The target was a bacterial response regulator.

Target sequence: MNKILIVDDEKAIRDVLSDTLSFLGYEVTVASSGHEGFSLFLNDSFGLVFTDMHMPGMDGWSLARRIKDKSPNTPVVLITGSEKETVMKKLKGSFVDTVLFKPACLEDIQKTVQRLLHSRALTRRGTPSVSDSVSSQRYMKAEEQ

Starting binder sequence: SEQEANDAFLIEMAEAIIAKLEIQLANSTSPKERALIRKKLKIIRQKNAPHLKRVERRRRARQ

The two are predicted to dock like this:
């Protein structure tokens, strides 16, 4: 089951993201703070975490770090209305997998979730040697100089 | 601002969900399903009405 955790201290944003992701067919859990979000994360299995950037106490950057310390393969998406250039500078070297800038459209949210959950599924399965053997042979033959 | 970005985000998401529900309603022939979709539409529109008013006040203030 693809469960999504949403962490945002603003109720209206939590409600809209929950409604949107539930409409898209995901199971959603919400938290109103970074501390609540991390507590919920420790007590359940989530495929992806959405977090706001600015929150009192534990902000989205700190939450991402703590989540990755416990589960390096869990994608963390930052959703923010902050200036793109400022956010992108801090994103480098952070534990955040990607950023969605408000106002993000429904399609951007859907594509981001599908991509990150698909990428995680491939990582968890590992590399099945049988399914890739034909592609490897074709690639090696094509590289002949 | 961040508040303007939040308001735009709220409206964008609400309008997108409403549009998809209206398509589902147009394609539905089940009276029970249609009634449920109409109830969802009513709730979403009521929940988001305050945000629409706030955005309109800001738009007028900028003009």
């Amino acid at each position: 089951m693809n469960k999504i955790l949403i962490v945002d201290d603003e109720k209206a944003i939590r409600d809209v993201l929950s409604d949107t992701l539930s409409f898209l067919g995901y199971e959603v859990t919400v938290a109103s703070s970074g501390h609540e979000g991390f507590s919920l994360f420790l007590n359940d299995s989530f495929g992806l975490v959405f977090t706001d950037m600015h929150m009192p106490g534990m902000d989205g950057w700190s939450l991402a770090r703590r989540i990755k310390d416990k589960s390096p393969n869990t994608p963390v998406v930052l959703i923010t209305g902050s200036e793109k250039e400022t956010v992108m500078k801090k994103l480098k070297g952070s534990f955040v997998d990607t950023v969605l800038f408000k106002p993000a459209c429904l399609e951007d949210i859907q594509k981001t979730v599908q991509r990150l959950l698909h990428s995680r599924a491939l990582t968890r399965r590992g590399t099945p040697s049988v399914s890739d053997s034909v592609s490897s042979q074709r690639y090696m033959k094509a590289e002949e100089q | 601002s961040e508040q303007e970005a939040n308001d735009a985000f709220l409206i964008e998401m609400a309008e997108a969900i409403i549009a998809k529900l209206e398509i589902q309603l147009a394609n539905s022939t089940s009276p029970k399903e249609r009634a449920l979709i109409r109830k969802k539409l009513k709730i979403i529109r009521q929940k988001n009405a305050p945000h629409l008013k706030r955005v309109e006040r800001r738009r007028r203030a900028r003009q």

Nothing here was measured in an experiment: all structures and effects on binding are computational predictions.

The first variant carried M13K. In the binder's first helix, Met13 lay against target Val16, Cys105, Leu106 and Ile109. The mutation was predicted to destabilize the complex, and the starting design remained the incumbent, the best design so far. The variant could not be placed reliably on the target, probably because a charged lysine is costly to bury among nonpolar side chains.

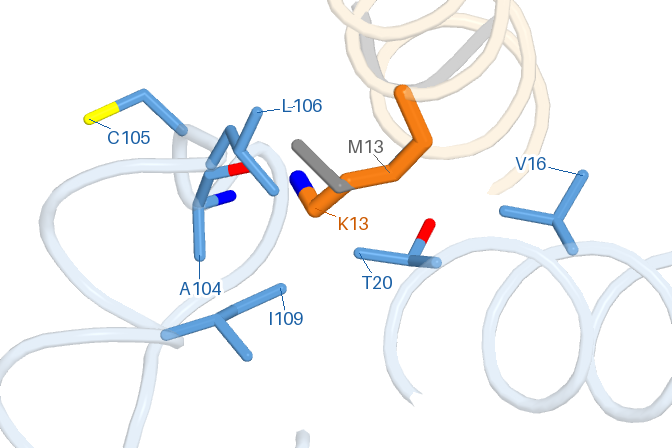
M13K laid onto the earlier design's pose near target Val16, Leu106 and Ile109, with the old side chain gray, the new one orange and target residues blue. In every panel, a dashed line is a polar contact in that particular model; the discussion ignores those that don't recur across predictions.

N6K/E12Y changed binder Asn6, which hydrogen-bonded to target Glu10 and Lys102 and touched Ile13, along with binder Glu12, which rested on target Cys105. Predicted affinity decreased, and the pair was dropped. No dependable binding arrangement emerged. A lysine at position 6 may have been repelled by target Lys102, but its effect could not be separated from the tyrosine's.

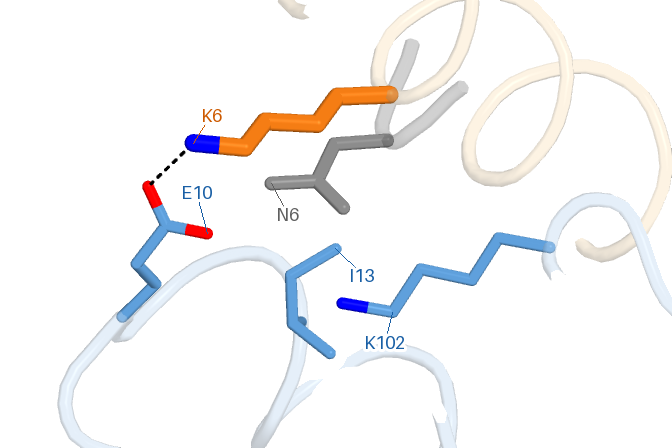
N6K beside target Glu10, Ile13 and Lys102.

E2P replaced a glutamate near the binder's N-terminus that only grazed target His54, Gly81 and Ser82. Predicted affinity was essentially unchanged, so the incumbent stayed. Pro2 made no lasting contact with the target. There was apparently little to lose here, and proline is usually tolerated better in the first turn of a helix than in its middle.

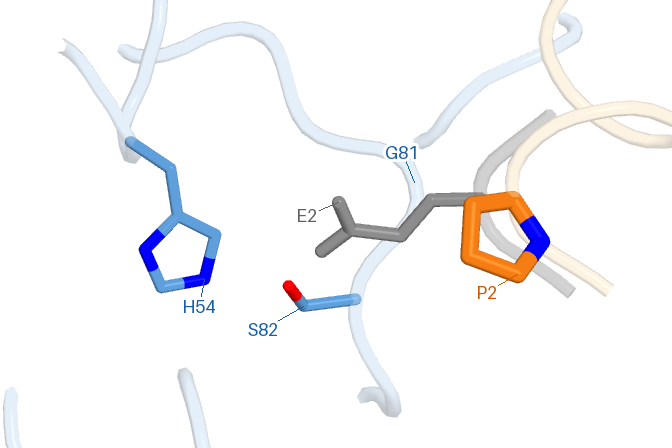
E2P with target His54, Gly81 and Ser82.

M13L returned to the binder methionine that lay among target Val16, Cys105, Leu106 and Ile109. This variant was a far better predicted binder and became the incumbent. Leu13 touched target Val16, Leu106 and Ile109, so the gain did not come from new partners. Leucine is nonpolar, unlike lysine, and less flexible than methionine, which may have let it fill this hydrophobic patch with less loss of freedom.

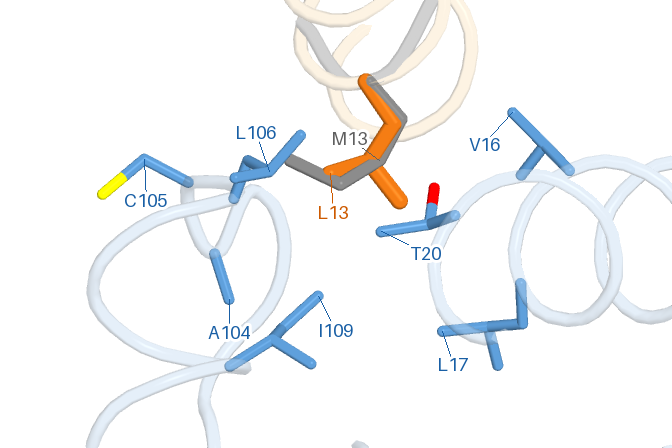
M13L among target Val16, Cys105, Leu106 and Ile109.

A16Y put an aromatic ring in place of binder Ala16, whose methyl group met target Leu106. Predicted affinity fell sharply, and alanine was retained. Tyr16 still touched target Leu106 but found no additional partner. The likely explanation was that the two proteins approached too closely here to accommodate a bulky side chain comfortably.

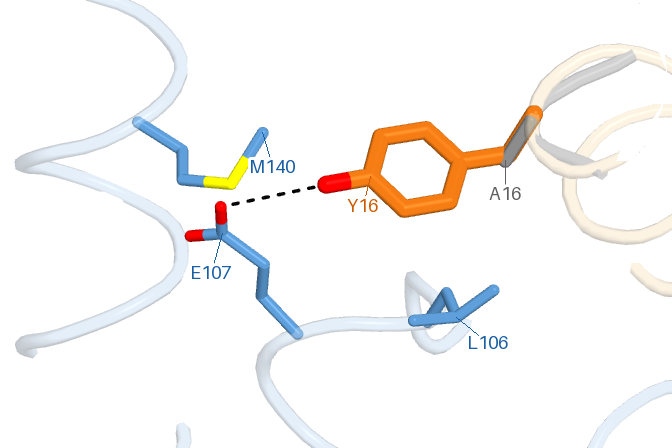
A16Y near target Leu106, Glu107 and Met140.

E2R/K20N altered binder Glu2, at the fringe of target His54, Gly81 and Ser82, and binder Lys20, which lay along target Phe23 and Leu106 and formed a salt bridge with Glu107. The predicted stability of the complex hardly moved, and neither mutation was kept. Arg2 formed salt bridges with target Asp9 and Asp52 and a hydrogen bond to the His54 backbone, while binder Asn20 retained only target Phe23. A gain at one site may have offset a loss at the other.

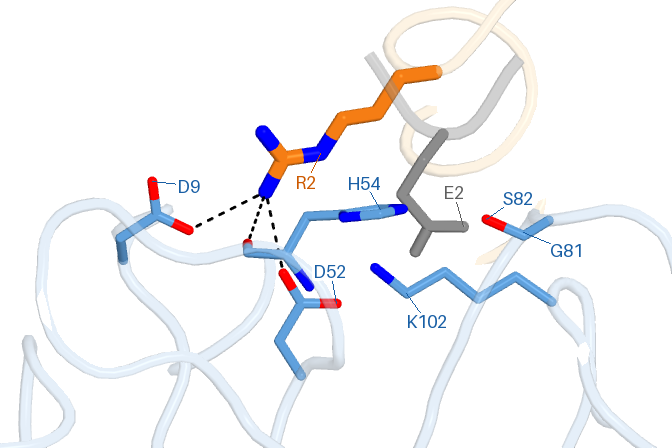
E2R with target Asp9, Asp52 and His54.

H51D changed a histidine in the binder's second helix that had no persistent contact with the target. It was predicted to stabilize the complex greatly and was carried forward. Asp51 touched target Ala12, which binder Leu10 no longer reached. Elsewhere, binder Glu2, Ala5 and Ile44 gained contacts with target His54, Gly81 and Asp19, respectively. These scattered changes suggested that the binder had settled differently, although the contacts did not explain so large a gain.

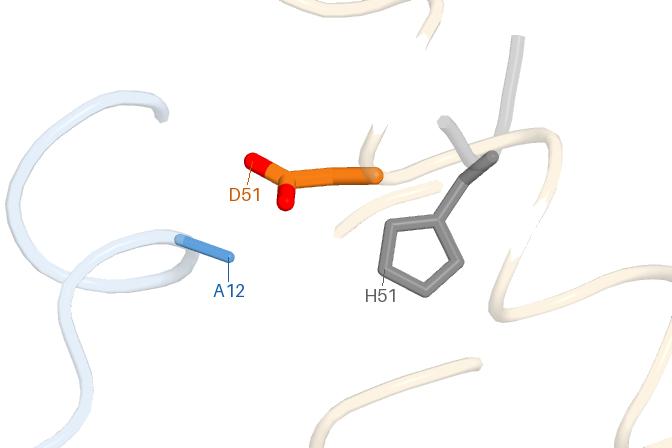
H51D near target Ala12, with the old binder laid onto the new pose.

I23E introduced a charge at binder Ile23, a first-helix residue with no regular partner on the target. The variant was about as good a predicted binder as the incumbent, which remained in place. Glu23 also stayed clear of the target, so this position probably lay outside the interface.

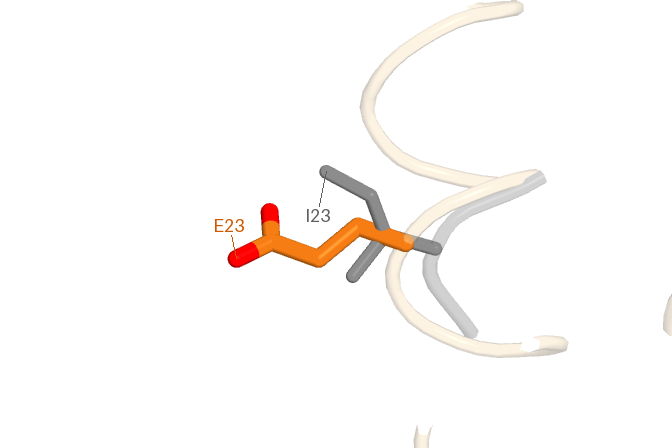
I23E, with no target residue close enough to be drawn.

F9L/N48R involved both helices. Binder Phe9 nestled among target Ile13, Ile79, Lys102, Pro103, Ala104 and Ile109, whereas binder Asn48 merely brushed target Val16 and Asp19. Predicted affinity increased, making this variant the incumbent. Leu9 kept target Ile13 and the Lys102 to Ala104 loop but no longer reached Ile79 or Ile109. Binder Arg48 formed salt bridges with target Asp15 and Asp19. A long, positive side chain plausibly suited this acidic stretch of helix, though neither mutation was tried alone.

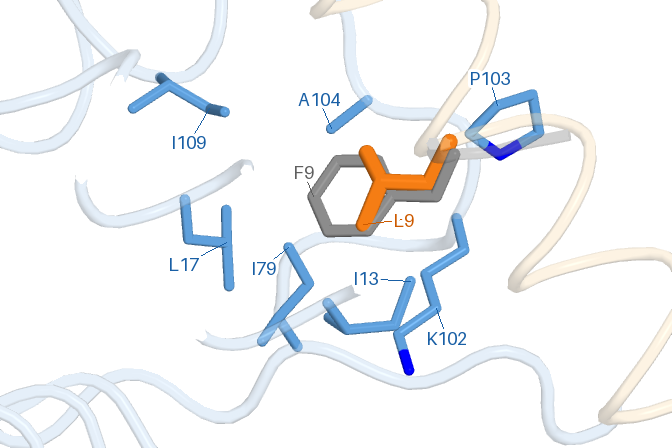
F9L among target Ile13, Ile79, Lys102, Pro103, Ala104 and Ile109.

A5R lengthened binder Ala5, which touched target Lys102. Predicted affinity stayed about level, and the mutation was not adopted. Arg5 lay against target Gly81 and Lys102, hydrogen-bonded to the backbone of Gly81 and Ser82, and formed a salt bridge with Glu83. Those bonds may only have repaid the cost of ordering a flexible arginine and stripping away its water. Extra contacts did not guarantee a better prediction.

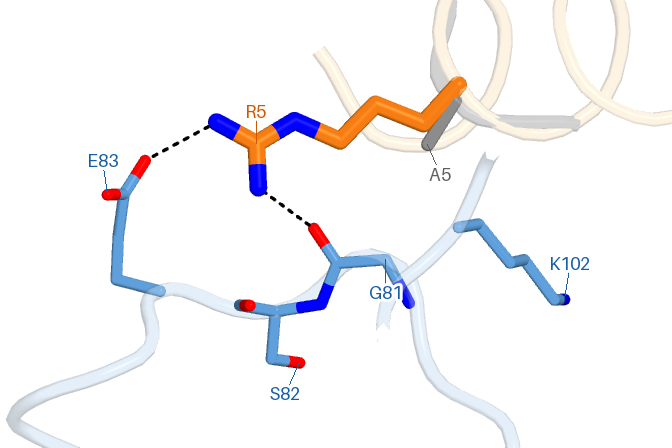
A5R beside target Gly81, Ser82, Glu83 and Lys102.

A5L/L21E changed the same alanine next to target Lys102, together with binder Leu21, which leaned on target Phe23. The result was a poorer predicted binder, and the incumbent stood. Leu5 touched target Gly81 and Lys102, and binder Glu21 still met target Phe23, but binder Ile44 lost contact with target Asp19. Glutamate was probably a less suitable neighbor for an aromatic ring than leucine, although the added bulk at position 5 could also have contributed.

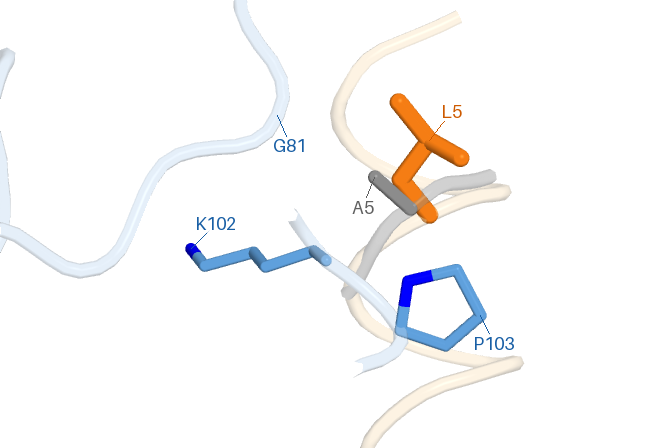
A5L with target Gly81, Lys102 and Pro103.

L10I/K47R made conservative changes to binder Leu10, which touched target Ala12, and binder Lys47, which formed a salt bridge with target Asp19. Together they were predicted to stabilize the complex, and both entered the incumbent. Ile10 reached target Ile13 as well as Ala12, and binder Arg47 preserved the salt bridge. Isoleucine's branching may have fitted the target helix more closely, or arginine's broad charged group may have engaged the aspartate better.

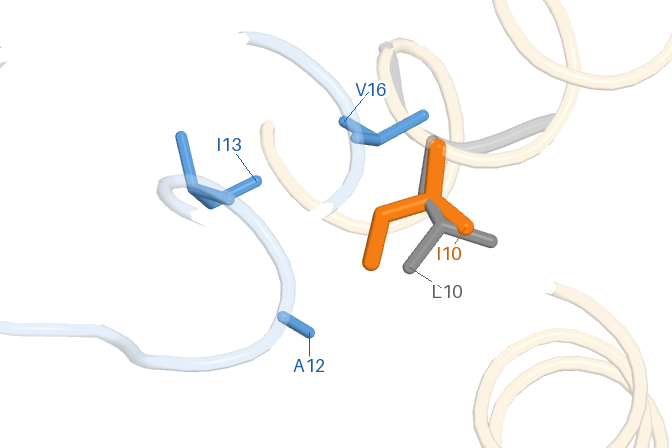
L10I next to target Ala12, Ile13 and Val16.

N6H/R48A replaced binder Asn6, which touched target Ile13 and hydrogen-bonded to Lys102, and binder Arg48, which by then lay over target Asp15 and Val16 and paired with Asp19. A large decrease in predicted affinity followed, and the variant was discarded. His6 kept the asparagine's contacts and also pressed against target Lys102, but binder Ala48 fell short of the target. Binder Lys20 lost its salt bridge to target Glu107, and binder Asp51 drew away from target Ala12 and Asp15. Removing the arginine seemed the likelier cause, though the pairing left this unproven.

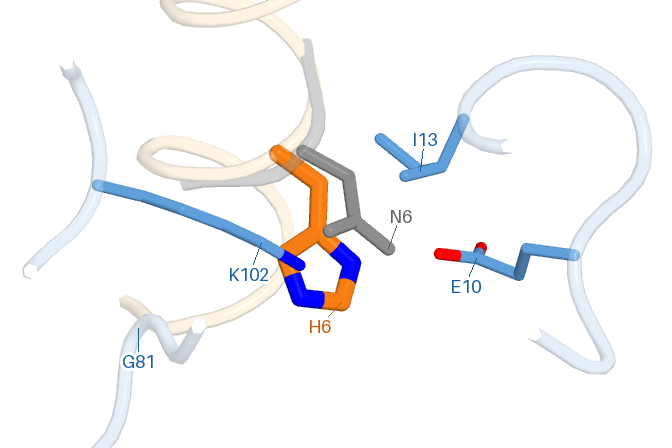
N6H near target Glu10, Ile13, Gly81 and Lys102.

L9M/A16L altered binder Leu9, set between target Ile13 and the Lys102 to Ala104 loop, and binder Ala16, opposite target Leu106. The pair was predicted to destabilize the complex and was left behind. Met9 additionally reached target Leu17 and Ile79, while binder Leu16 still touched only target Leu106. Binder Glu2 gained contacts with target His54, Gly81 and Ser82, but binder Glu12, Leu13 and Ile17 lost target Cys105, Thr20 and Asp19, respectively. As suspected for tyrosine, bulk at position 16 may have pushed the middle of the helix away, though methionine could have shared responsibility.

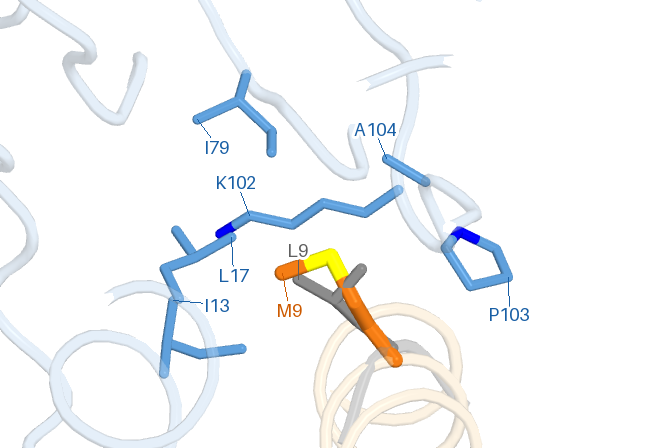
L9M among target Ile13, Leu17, Ile79 and Lys102 to Ala104.

N6T/L9K changed binder Asn6 and Leu9, which both touched target Ile13. The asparagine also hydrogen-bonded to target Lys102, and the leucine lay along that residue's loop. This was a far poorer predicted binder, so the incumbent was unchanged. Its position on the target was too uncertain to assign contacts. Lysine probably brought an unwelcome charge into a largely nonpolar site beside target Lys102, and threonine may have been too short to maintain the hydrogen bond.

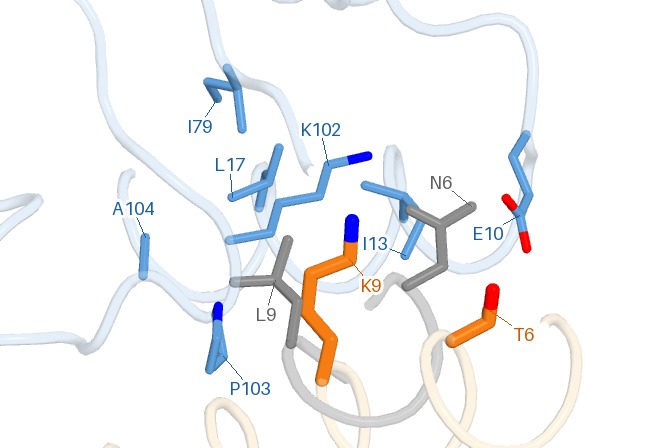
N6T/L9K with target Glu10, Ile13, Leu17, Ile79 and Lys102 to Ala104.

E12V removed the charge from binder Glu12, which rested against target Cys105. There was no appreciable change in predicted affinity, and glutamate was kept. Val12 touched the same cysteine, suggesting that this contact did not depend on an acidic group.

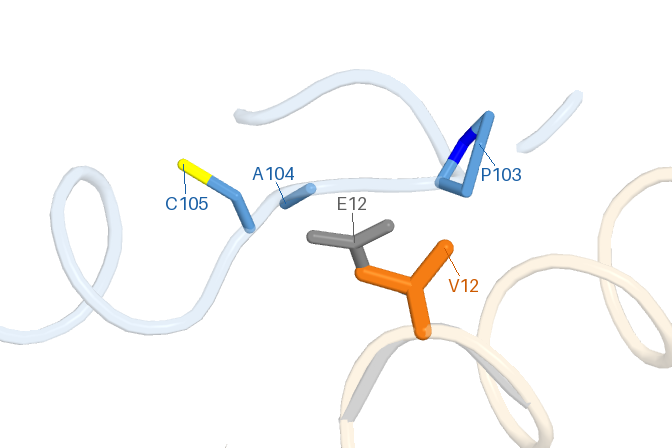
E12V beside target Pro103, Ala104 and Cys105.

The best design overall carried F9L/L10I/M13L/K47R/N48R/H51D. It was a far better predicted binder than the starting design, and its interface was modelled with confidence.

Final binder sequence: SEQEANDALIIELAEAIIAKLEIQLANSTSPKERALIRKKLKIIRQRRAPDLKRVERRRRARQ

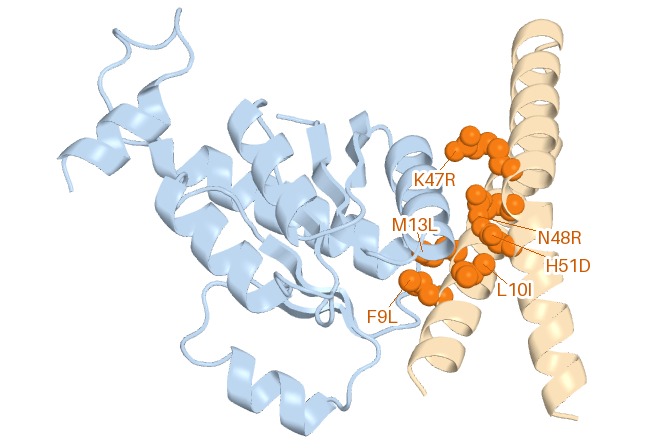
The whole final complex, with the target pale blue, the binder pale orange and the side chains that differ from the start as orange spheres.

Against this target, the predictions favored a first helix with a nonpolar face of well-matched side chains. Binder Leu9 and Ile10 covered the area around target Ile13, binder Leu13 filled the patch formed by target Val16, Leu106 and Ile109, and binder Ile17 and Leu21 met target Phe23. Of these, leucine at position 13 had the clearest support, having been introduced alone. A small alanine was preferred at position 16. Polar residues flanked this face, with binder Asn6 hydrogen-bonding to target Lys102 and binder Lys20 pairing with target Glu107.

On the second helix, the predictions favored arginines at positions 47 and 48 facing target Asp19, although each arrived with another mutation. Aspartate at position 51 was strongly favored on its own, for unclear reasons, even though it ended up near the like-charged target Asp15. Binder positions 2, 12 and 23 tolerated some substitutions without predicted benefit, as did position 5 with arginine. The predictions argued most directly against lysine at position 13 and bulk at position 16. With the weaker evidence of paired mutations, they also argued against a charge at position 9 or 21 and against removing Arg48.